Designing a nanobody against a Streptomyces recombinase

The site posed a problem of mixed chemistry: a binder had to cover hydrophobic side chains on helices and an adjoining loop while accommodating the charged residues among them. The target was a tyrosine-type recombinase/integrase from an unclassified Streptomyces, possibly a single domain of it. All structures and binding outcomes here were predicted by computation, not measured.

Target sequence: MRSEPPDRYQALVNVTAGCGLRQGEAFGLAVEDVDFLGGVVHVVRQVKLLRLHRPGFTPPKGGKERDVPLPESVGFALAKHLKRYPATRITLPWKTLDGPPVTASLIFTGPMGLSLDRNRFNDREWRPALRAAGV

Starting nanobody: EVQLVESGGGLVQPGGSLRLSCAASDYTDDIIVMGWYRQAPGKGREFVAAIFFNGHTRYADSVKGRFTISRDNSKNTVYLQMNSLRAEDTAVYYCAARGLVEDFKKYWGQGTQVTVSS

Predicted starting complex, target first:
């Protein structure tokens, strides 16, 4: 399989570093969580591998939602990303495989339109994304 | 530089409706989000509603179900339909926007007065 263009994940690096997000929180970031006008990111979920290596949405680490500042450079990167890579509606179970379905318009997805997961992403995409973002 | 021009404010009785408009007059910036804030006398500006270029909307809890934000086909003009108006909606309403410019600069309009009074 051919890897994605390096620029697909540049904004993921920028938001992770610039807003202090954990990787799972960035994978779970939806368009509706970003206040582009007010300059705030609402950290309300992460993507986590559940039993049987299947993805789910879970609360942020520590169980508490939080608001973090959105630097203008990161907001620019996110908006530019969304112009090229439209958000994808993703439905995953909440907390457990039996949990209620939750749908979010995720900003960052793989080329097949699926949610990202840390194990596969770190080996195949993260290091090239860091180089493309100049990190 | 982008200039935002509001219109549509006025005096209305409780339970009435108004429609605000905001147009970007300079098209050199790629506006990706537009919305409305309001400021009552003696209070800070508070968020009302926003619409992102892909159609996603956000609303303050205090206006959900009563106000609707929308925009025209050019995506450079937004509207705020305000229904079931209450005295506490009295404020100066400001349009705000951000574009894909080098600095992601935030733009403000000059404001339009909405007064809800018997």
């Amino acid at each position: 399989m051919r890897s994605e263009p390096p620029d697909r994940y540049q904004a993921l690096v920028n938001v992770t570093a610039g807003c202090g997000l954990r990787q799972g929180e960035a994978f779970g970031l939806a368009v509706e969580d970003v206040d582009f006008l007010g300059g705030v990111v609402h950290v309300v979920r992460q993507v986590k591998l559940l039993r049987l290596h299947r993805p789910g949405f879970t609360p942020p680490k520590g169980g508490k939602e939080r608001d973090v500042p959105l630097p203008e450079s990161v907001g620019f990167a996110l908006a530019k990303h969304l112009k090229r890579y439209p958000a994808t509606r993703i439905t995953l179970p909440w907390k457990t495989l039996d949990g209620p379905p939750v749908t979010a318009s995720l900003i960052f997805t793989g080329p097949m339109g699926l949610s990202l997961d840390r194990n596969r992403f770190n080996d195949r995409e993260w290091r090239p994304a860091l180089r493309a973002a100049g990190v | 530089e982008v200039q935002l021009v509001e219109s549509g404010g006025g005096l209305v009785q409780p339970g009435g409706s108004l429609r605000l408009s905001c147009a970007a007059s300079d098209y050199t910036d790629d506006i990706i989000v537009m919305g409305w804030y309001r400021q009552a006398p003696g209070k800070g500006r508070e968020f009302v509603a926003a619409i992102f270029f892909n159609g996603h909307t956000r609303y303050a809890d205090s206006v959900k179900g009563r106000f609707t934000i929308s925009r025209d086909n050019s995506k450079n003009t937004v509207y705020l339909q305000m229904n079931s108006l209450r005295a506490e909606d009295t404020a100066v309403y400001y349009c705000a926007a951000r574009g894909l410019v080098e600095d992601f600069k935030k733009y403000w309009g000059q404001g339009t007065q909405v007064t809800v009074s018997s």

Residues are numbered sequentially along each chain, not by an antibody scheme. The site included the target's helical V31, E72, G75, F76, A79, K80, L82 and K83, and its loop from F36 to G39. Every swap was in the binder and was made on the current lead, the best design so far, initially the starting nanobody.

1. The first variant was I32F/F52K/K105R. I32 in CDR1 had touched target A79, F52 in CDR2 had covered target V31, F36 and L82, and K105 in CDR3 had no steady partner. This variant was predicted to bind better and became the current lead. F32 reached target F36, A79 and L82, while K52 kept V31 and F36, and R105 grazed E72. The larger ring at 32 may have filled hydrophobic space, outweighing a lost salt bridge from binder D30 to target K83, though no swap was tested alone.

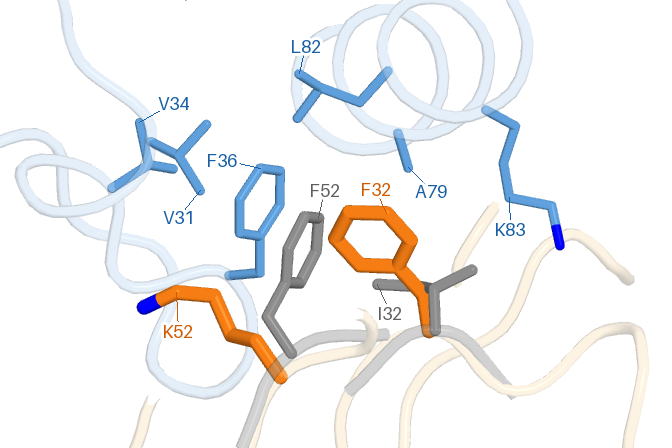
F52K and I32F near target V31, F36, A79 and L82, with old side chains gray, new ones orange and target residues blue. Here and below, any dashes link polar atoms that lie close in one sampled model; the text goes by what most predictions agree on, which may be fewer bonds.

2. In V33F/G35N/G99H, V33 had rested against target F36 and L37, while binder G35 and G99 had grazed L37 and F76, respectively. Engineered into the current lead, these swaps greatly loosened predicted binding. N35 hydrogen-bonded to target D35 and touched L37, but F33 kept only F36 and H99 found no partner. Binder F32 lost F36 and A79, and framework Y37 lost L37, suggesting that added bulk disturbed neighboring packing.

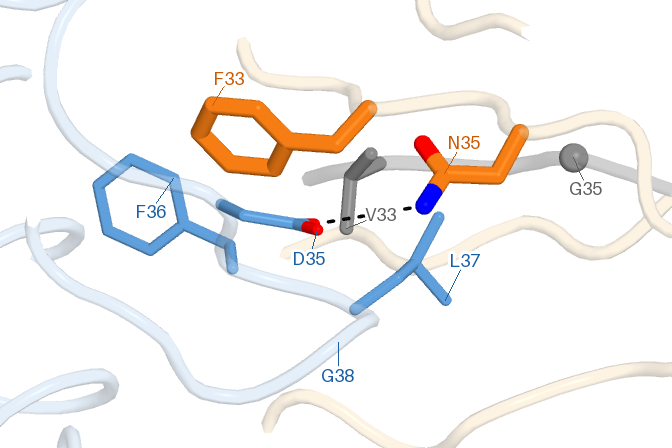
V33F and G35N beside target D35, F36 and L37.

3. G35R/K52N/L100V changed the glycine near target L37, the lysine on V31 and F36, and a CDR3 leucine spanning F76, A79, K80 and K83. With these swaps in place, the binder was predicted to fall far short of the current lead. No reliable pose emerged. Arginine may have crowded the loop, or valine may have been too short to span the helix.

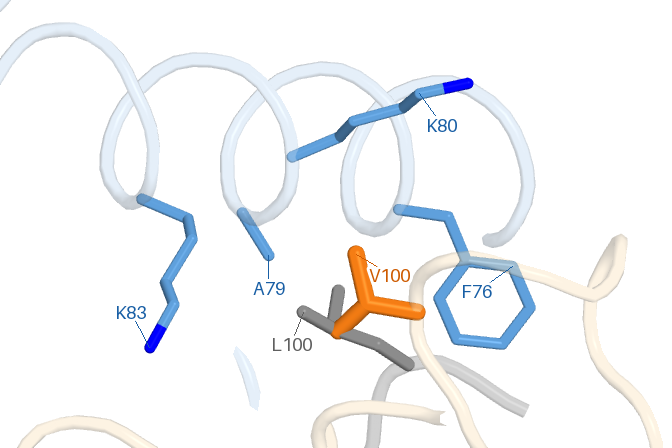
L100V with target F76, A79, K80 and K83.

4. G35I/L100F/F104K altered the same glycine and leucine, plus CDR3's F104, which had lain against target F36, G75, F76 and A79. Following these swaps, the modelled complex was much less stable. Its geometry was uncertain, but trading an aromatic ring for a charge on that hydrophobic surface was a plausible cost.

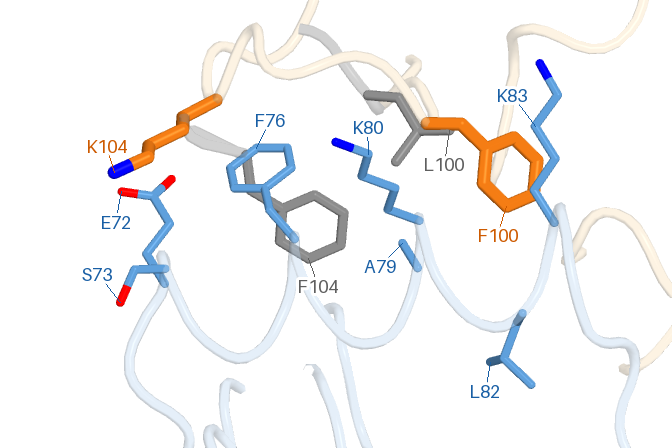
L100F and F104K near target E72, F76, A79 and K83.

5. In V33I/R58E/E102D, V33 had contacted target F36 and L37, R58 in CDR2 had formed a salt bridge with target D35, and E102 had no steady partner. The variant was expected to be better able to bind, and it became the current lead. I33 kept both loop contacts, neither E58 nor D102 engaged the target, and binder F53 shifted from L82 to K83. Isoleucine's extra carbon may have improved the fit, but the contacts did not clearly explain the gain. The salt bridge appeared dispensable.

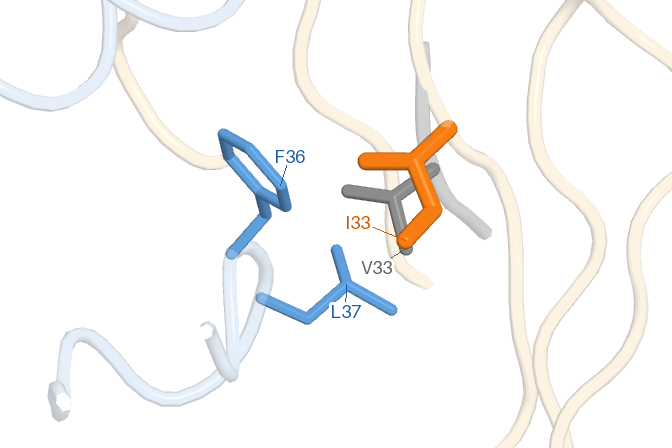
V33I against target F36 and L37.

6. D30S/I33V/K52L replaced the now unengaged D30, the isoleucine on target F36 and L37, and the lysine on V31 and F36. These swaps roughly preserved predicted binding, and the current lead stayed. S30 made no steady contact, V33 kept only L37, and L52 only F36. Gains by binder F53 on target L82 and binder H56 on target E32 may have compensated.

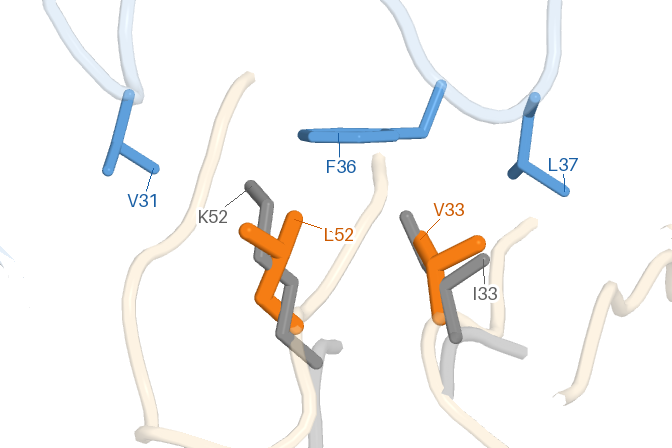
I33V and K52L with target V31, F36 and L37.

7. In D29Y/F32Y/K52T, D29 had brushed target K83, F32 had covered F36, A79 and L82, and K52 had touched V31 and F36. So altered, the binder about matched the current lead in the predictions and did not replace it. Y32 kept the ring's contacts and added K83, with which binder D30 regained its salt bridge. Y29 and T52 had no steady partners, suggesting that packing from position 52 was optional.

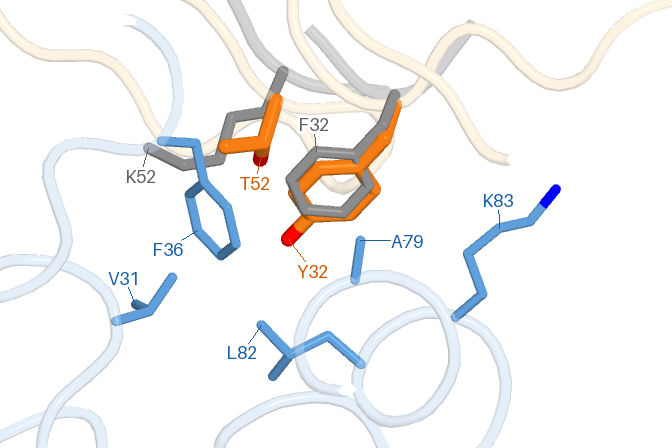
F32Y and K52T near target V31, F36, A79, L82 and K83.

8. I33P/A97L/V101L changed the isoleucine on target F36 and L37, along with CDR3's A97 and V101, which had grazed L37 and F76, respectively. The resulting complex was predicted to be far less stable and had no dependable pose. Proline, lacking a backbone NH, may have distorted CDR1, or leucine may have overfilled position 97.

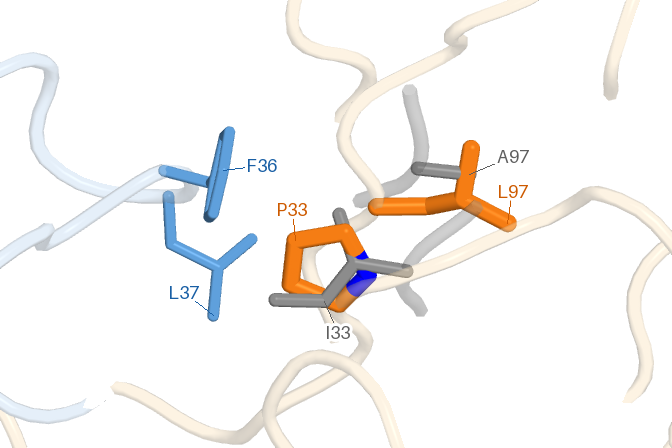
I33P and A97L beside target F36 and L37.

9. F32W/G35I/R98W replaced the ring on target F36, A79 and L82, the glycine near L37, and CDR3's R98. That arginine had hydrogen-bonded to the backbone of target F36 and L37, leaned on L37 and formed a salt bridge with E72. The variant was predicted to be much less able to bind, and could not be placed with confidence. Tryptophan could not reproduce arginine's charged network, and all the swaps added bulk, so either effect might have mattered.

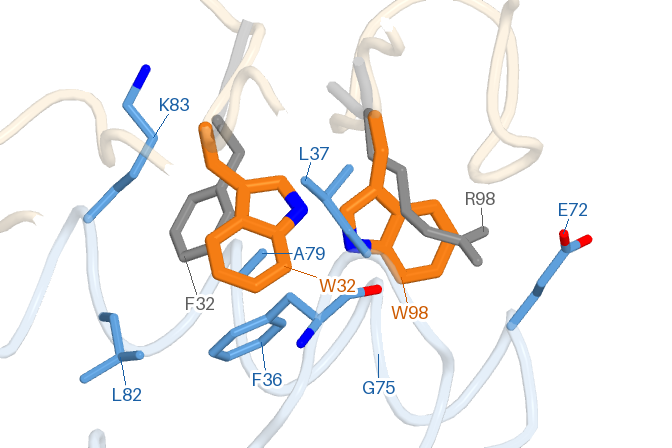
R98W and F32W laid onto the earlier design's pose, near target F36, L37, E72, A79 and L82.

10. In F32V/K52Y/L100V, the old residues had covered target F36, A79 and L82 (F32), V31 and F36 (K52), and the helix face from F76 to K83 (L100). Built into the current lead, the swaps sharply loosened predicted binding, leaving no trustworthy pose. Since position 52 had already accommodated phenylalanine, lysine, leucine and threonine, the shortened side chains at 32 and 100 were the likelier causes.

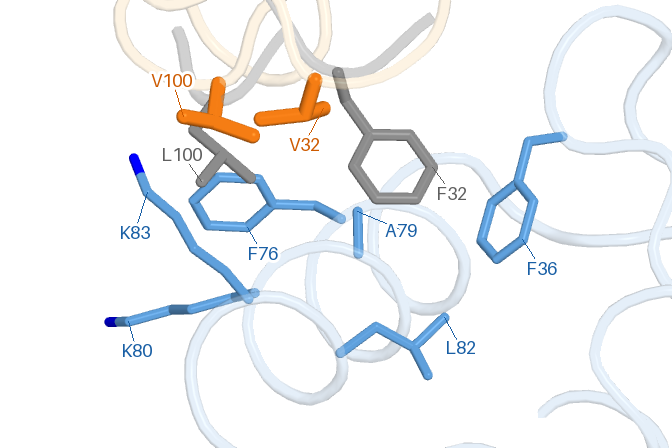
L100V and F32V with target F36, F76, A79, K80, L82 and K83.

11. L100T/V101I/K106R changed that helix-spanning leucine, the valine skimming target F76, and CDR3's K106, which had hydrogen-bonded to the backbone of target L37. With these in place, the binder was predicted to underperform the current lead. R106 kept the backbone bond and I101 still skimmed F76. T100 held F76 and hydrogen-bonded to K83 but lost A79 and K80, so a polar bond apparently did not repay the missing packing.

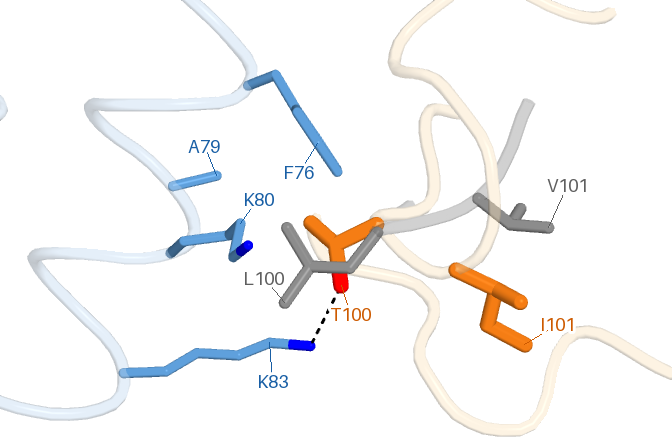
L100T and V101I along target F76, A79, K80 and K83.

12. In D29G/V101G/F104W, D29 and V101 had lightly touched target K83 and F76, respectively, while F104 had covered F36, G75, F76 and A79. After these swaps, the computed complex was far less stable. W104 kept those contacts and added E72, but binder R98 lost its packing and backbone bond with target L37. The larger ring may have displaced the arginine, or the glycines may have made the binder's loops too flexible.

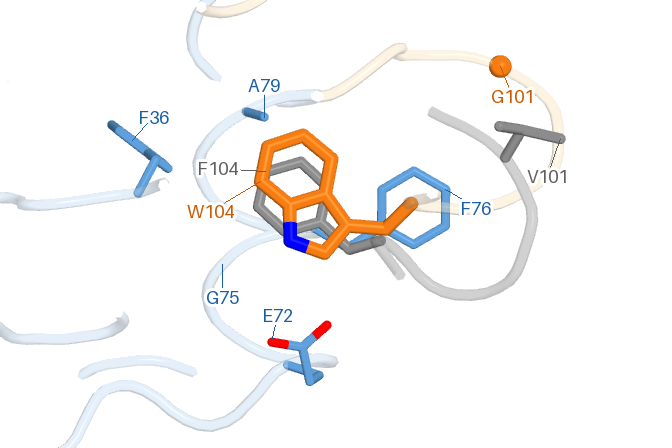
F104W and V101G near target F36, E72, G75, F76 and A79.

13. I33L/F53A/R98L replaced the isoleucine on target F36 and L37, the CDR2 ring on K83, and the arginine linking the target's loop to E72. This variant was expected to bind far more weakly, and no convincing pose was found. Leucine at 98 could supply neither side-chain hydrogen bonds nor a salt bridge, a likely loss, although the other swaps may have contributed.

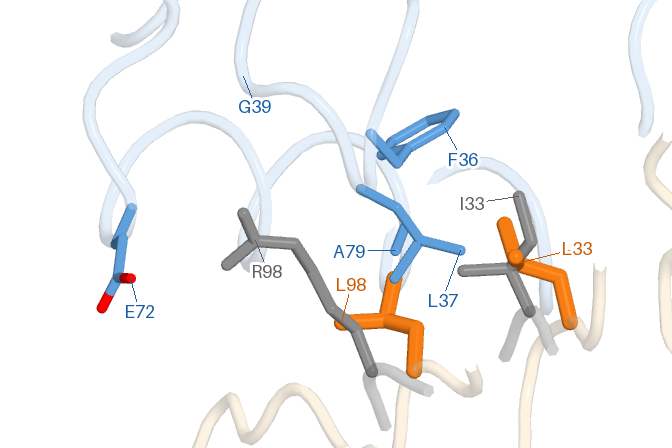
R98L and I33L with target F36, L37 and E72.

14. In F53G/E58Q/L100I, F53 had lain against target K83, E58 had been unengaged, and L100 had spanned F76, A79, K80 and K83. Introduced together, the swaps greatly weakened predicted binding. G53 and Q58 had no steady partners, I100 lost F76 and K80, and binder R98 stopped packing against L37. Isoleucine branches nearer the backbone than leucine and perhaps fitted the helix poorly, though removing the ring at 53 could have mattered as much.

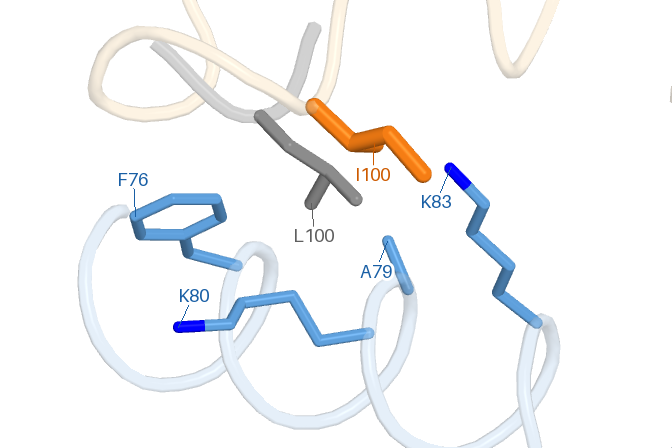
L100I against target F76, A79, K80 and K83.

15. R98F/L100V/K106F changed the helix-spanning leucine and both basic residues that had hydrogen-bonded to the target loop's backbone. Carrying these swaps, the binder was predicted to trail the current lead by a wide margin, with no credible pose. Phenylalanine side chains cannot donate such bonds, so the loop probably lost its polar anchors just as the helix lost some cover.

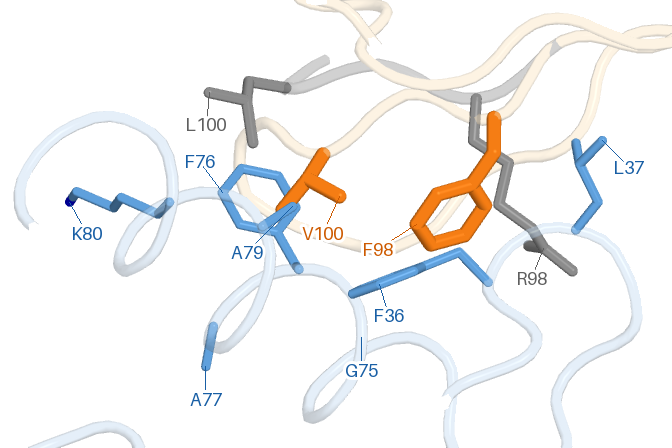
R98F and L100V laid onto the earlier design's pose, near target F36, L37, F76, A79 and K80.

The best design overall was variant 5, which carried I32F/V33I/F52K/R58E/E102D/K105R. It was predicted to bind better than the starting nanobody, with a confidently modelled interface.

Final sequence: EVQLVESGGGLVQPGGSLRLSCAASDYTDDIFIMGWYRQAPGKGREFVAAIKFNGHTEYADSVKGRFTISRDNSKNTVYLQMNSLRAEDTAVYYCAARGLVDDFRKYWGQGTQVTVSS

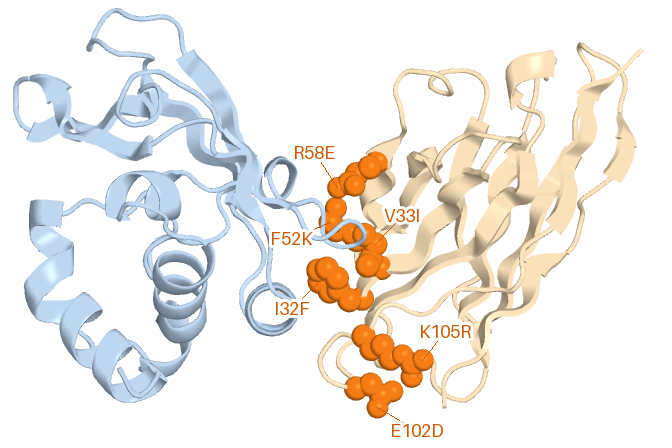
The whole final complex, with the target pale blue, the binder pale orange and side chains that differ from the start as orange spheres.

Because swaps always came in groups, preferences at single positions remained inferences. The predictions favored hydrophobic side chains of the proper shape: phenylalanine or tyrosine at binder position 32 over target F36, A79 and L82; isoleucine or valine at 33 against the loop; leucine at 100 along the helix; and phenylalanine at 104 over F36, G75, F76 and A79. Keeping binder F53 near target K83 also appeared useful.

For polar anchoring, they favored binder R98, joining the target loop's backbone to E72, with binder K106 and Y37 hydrogen-bonding to the backbone of target L37 and G38, respectively. Position 52 was fairly permissive, and salt bridges from positions 30 and 58 seemed optional. The changes to avoid, by these predictions, were enlarging binder G35, putting a hydrophobic residue at 98, reshaping L100, and placing a charge or a larger ring at 104.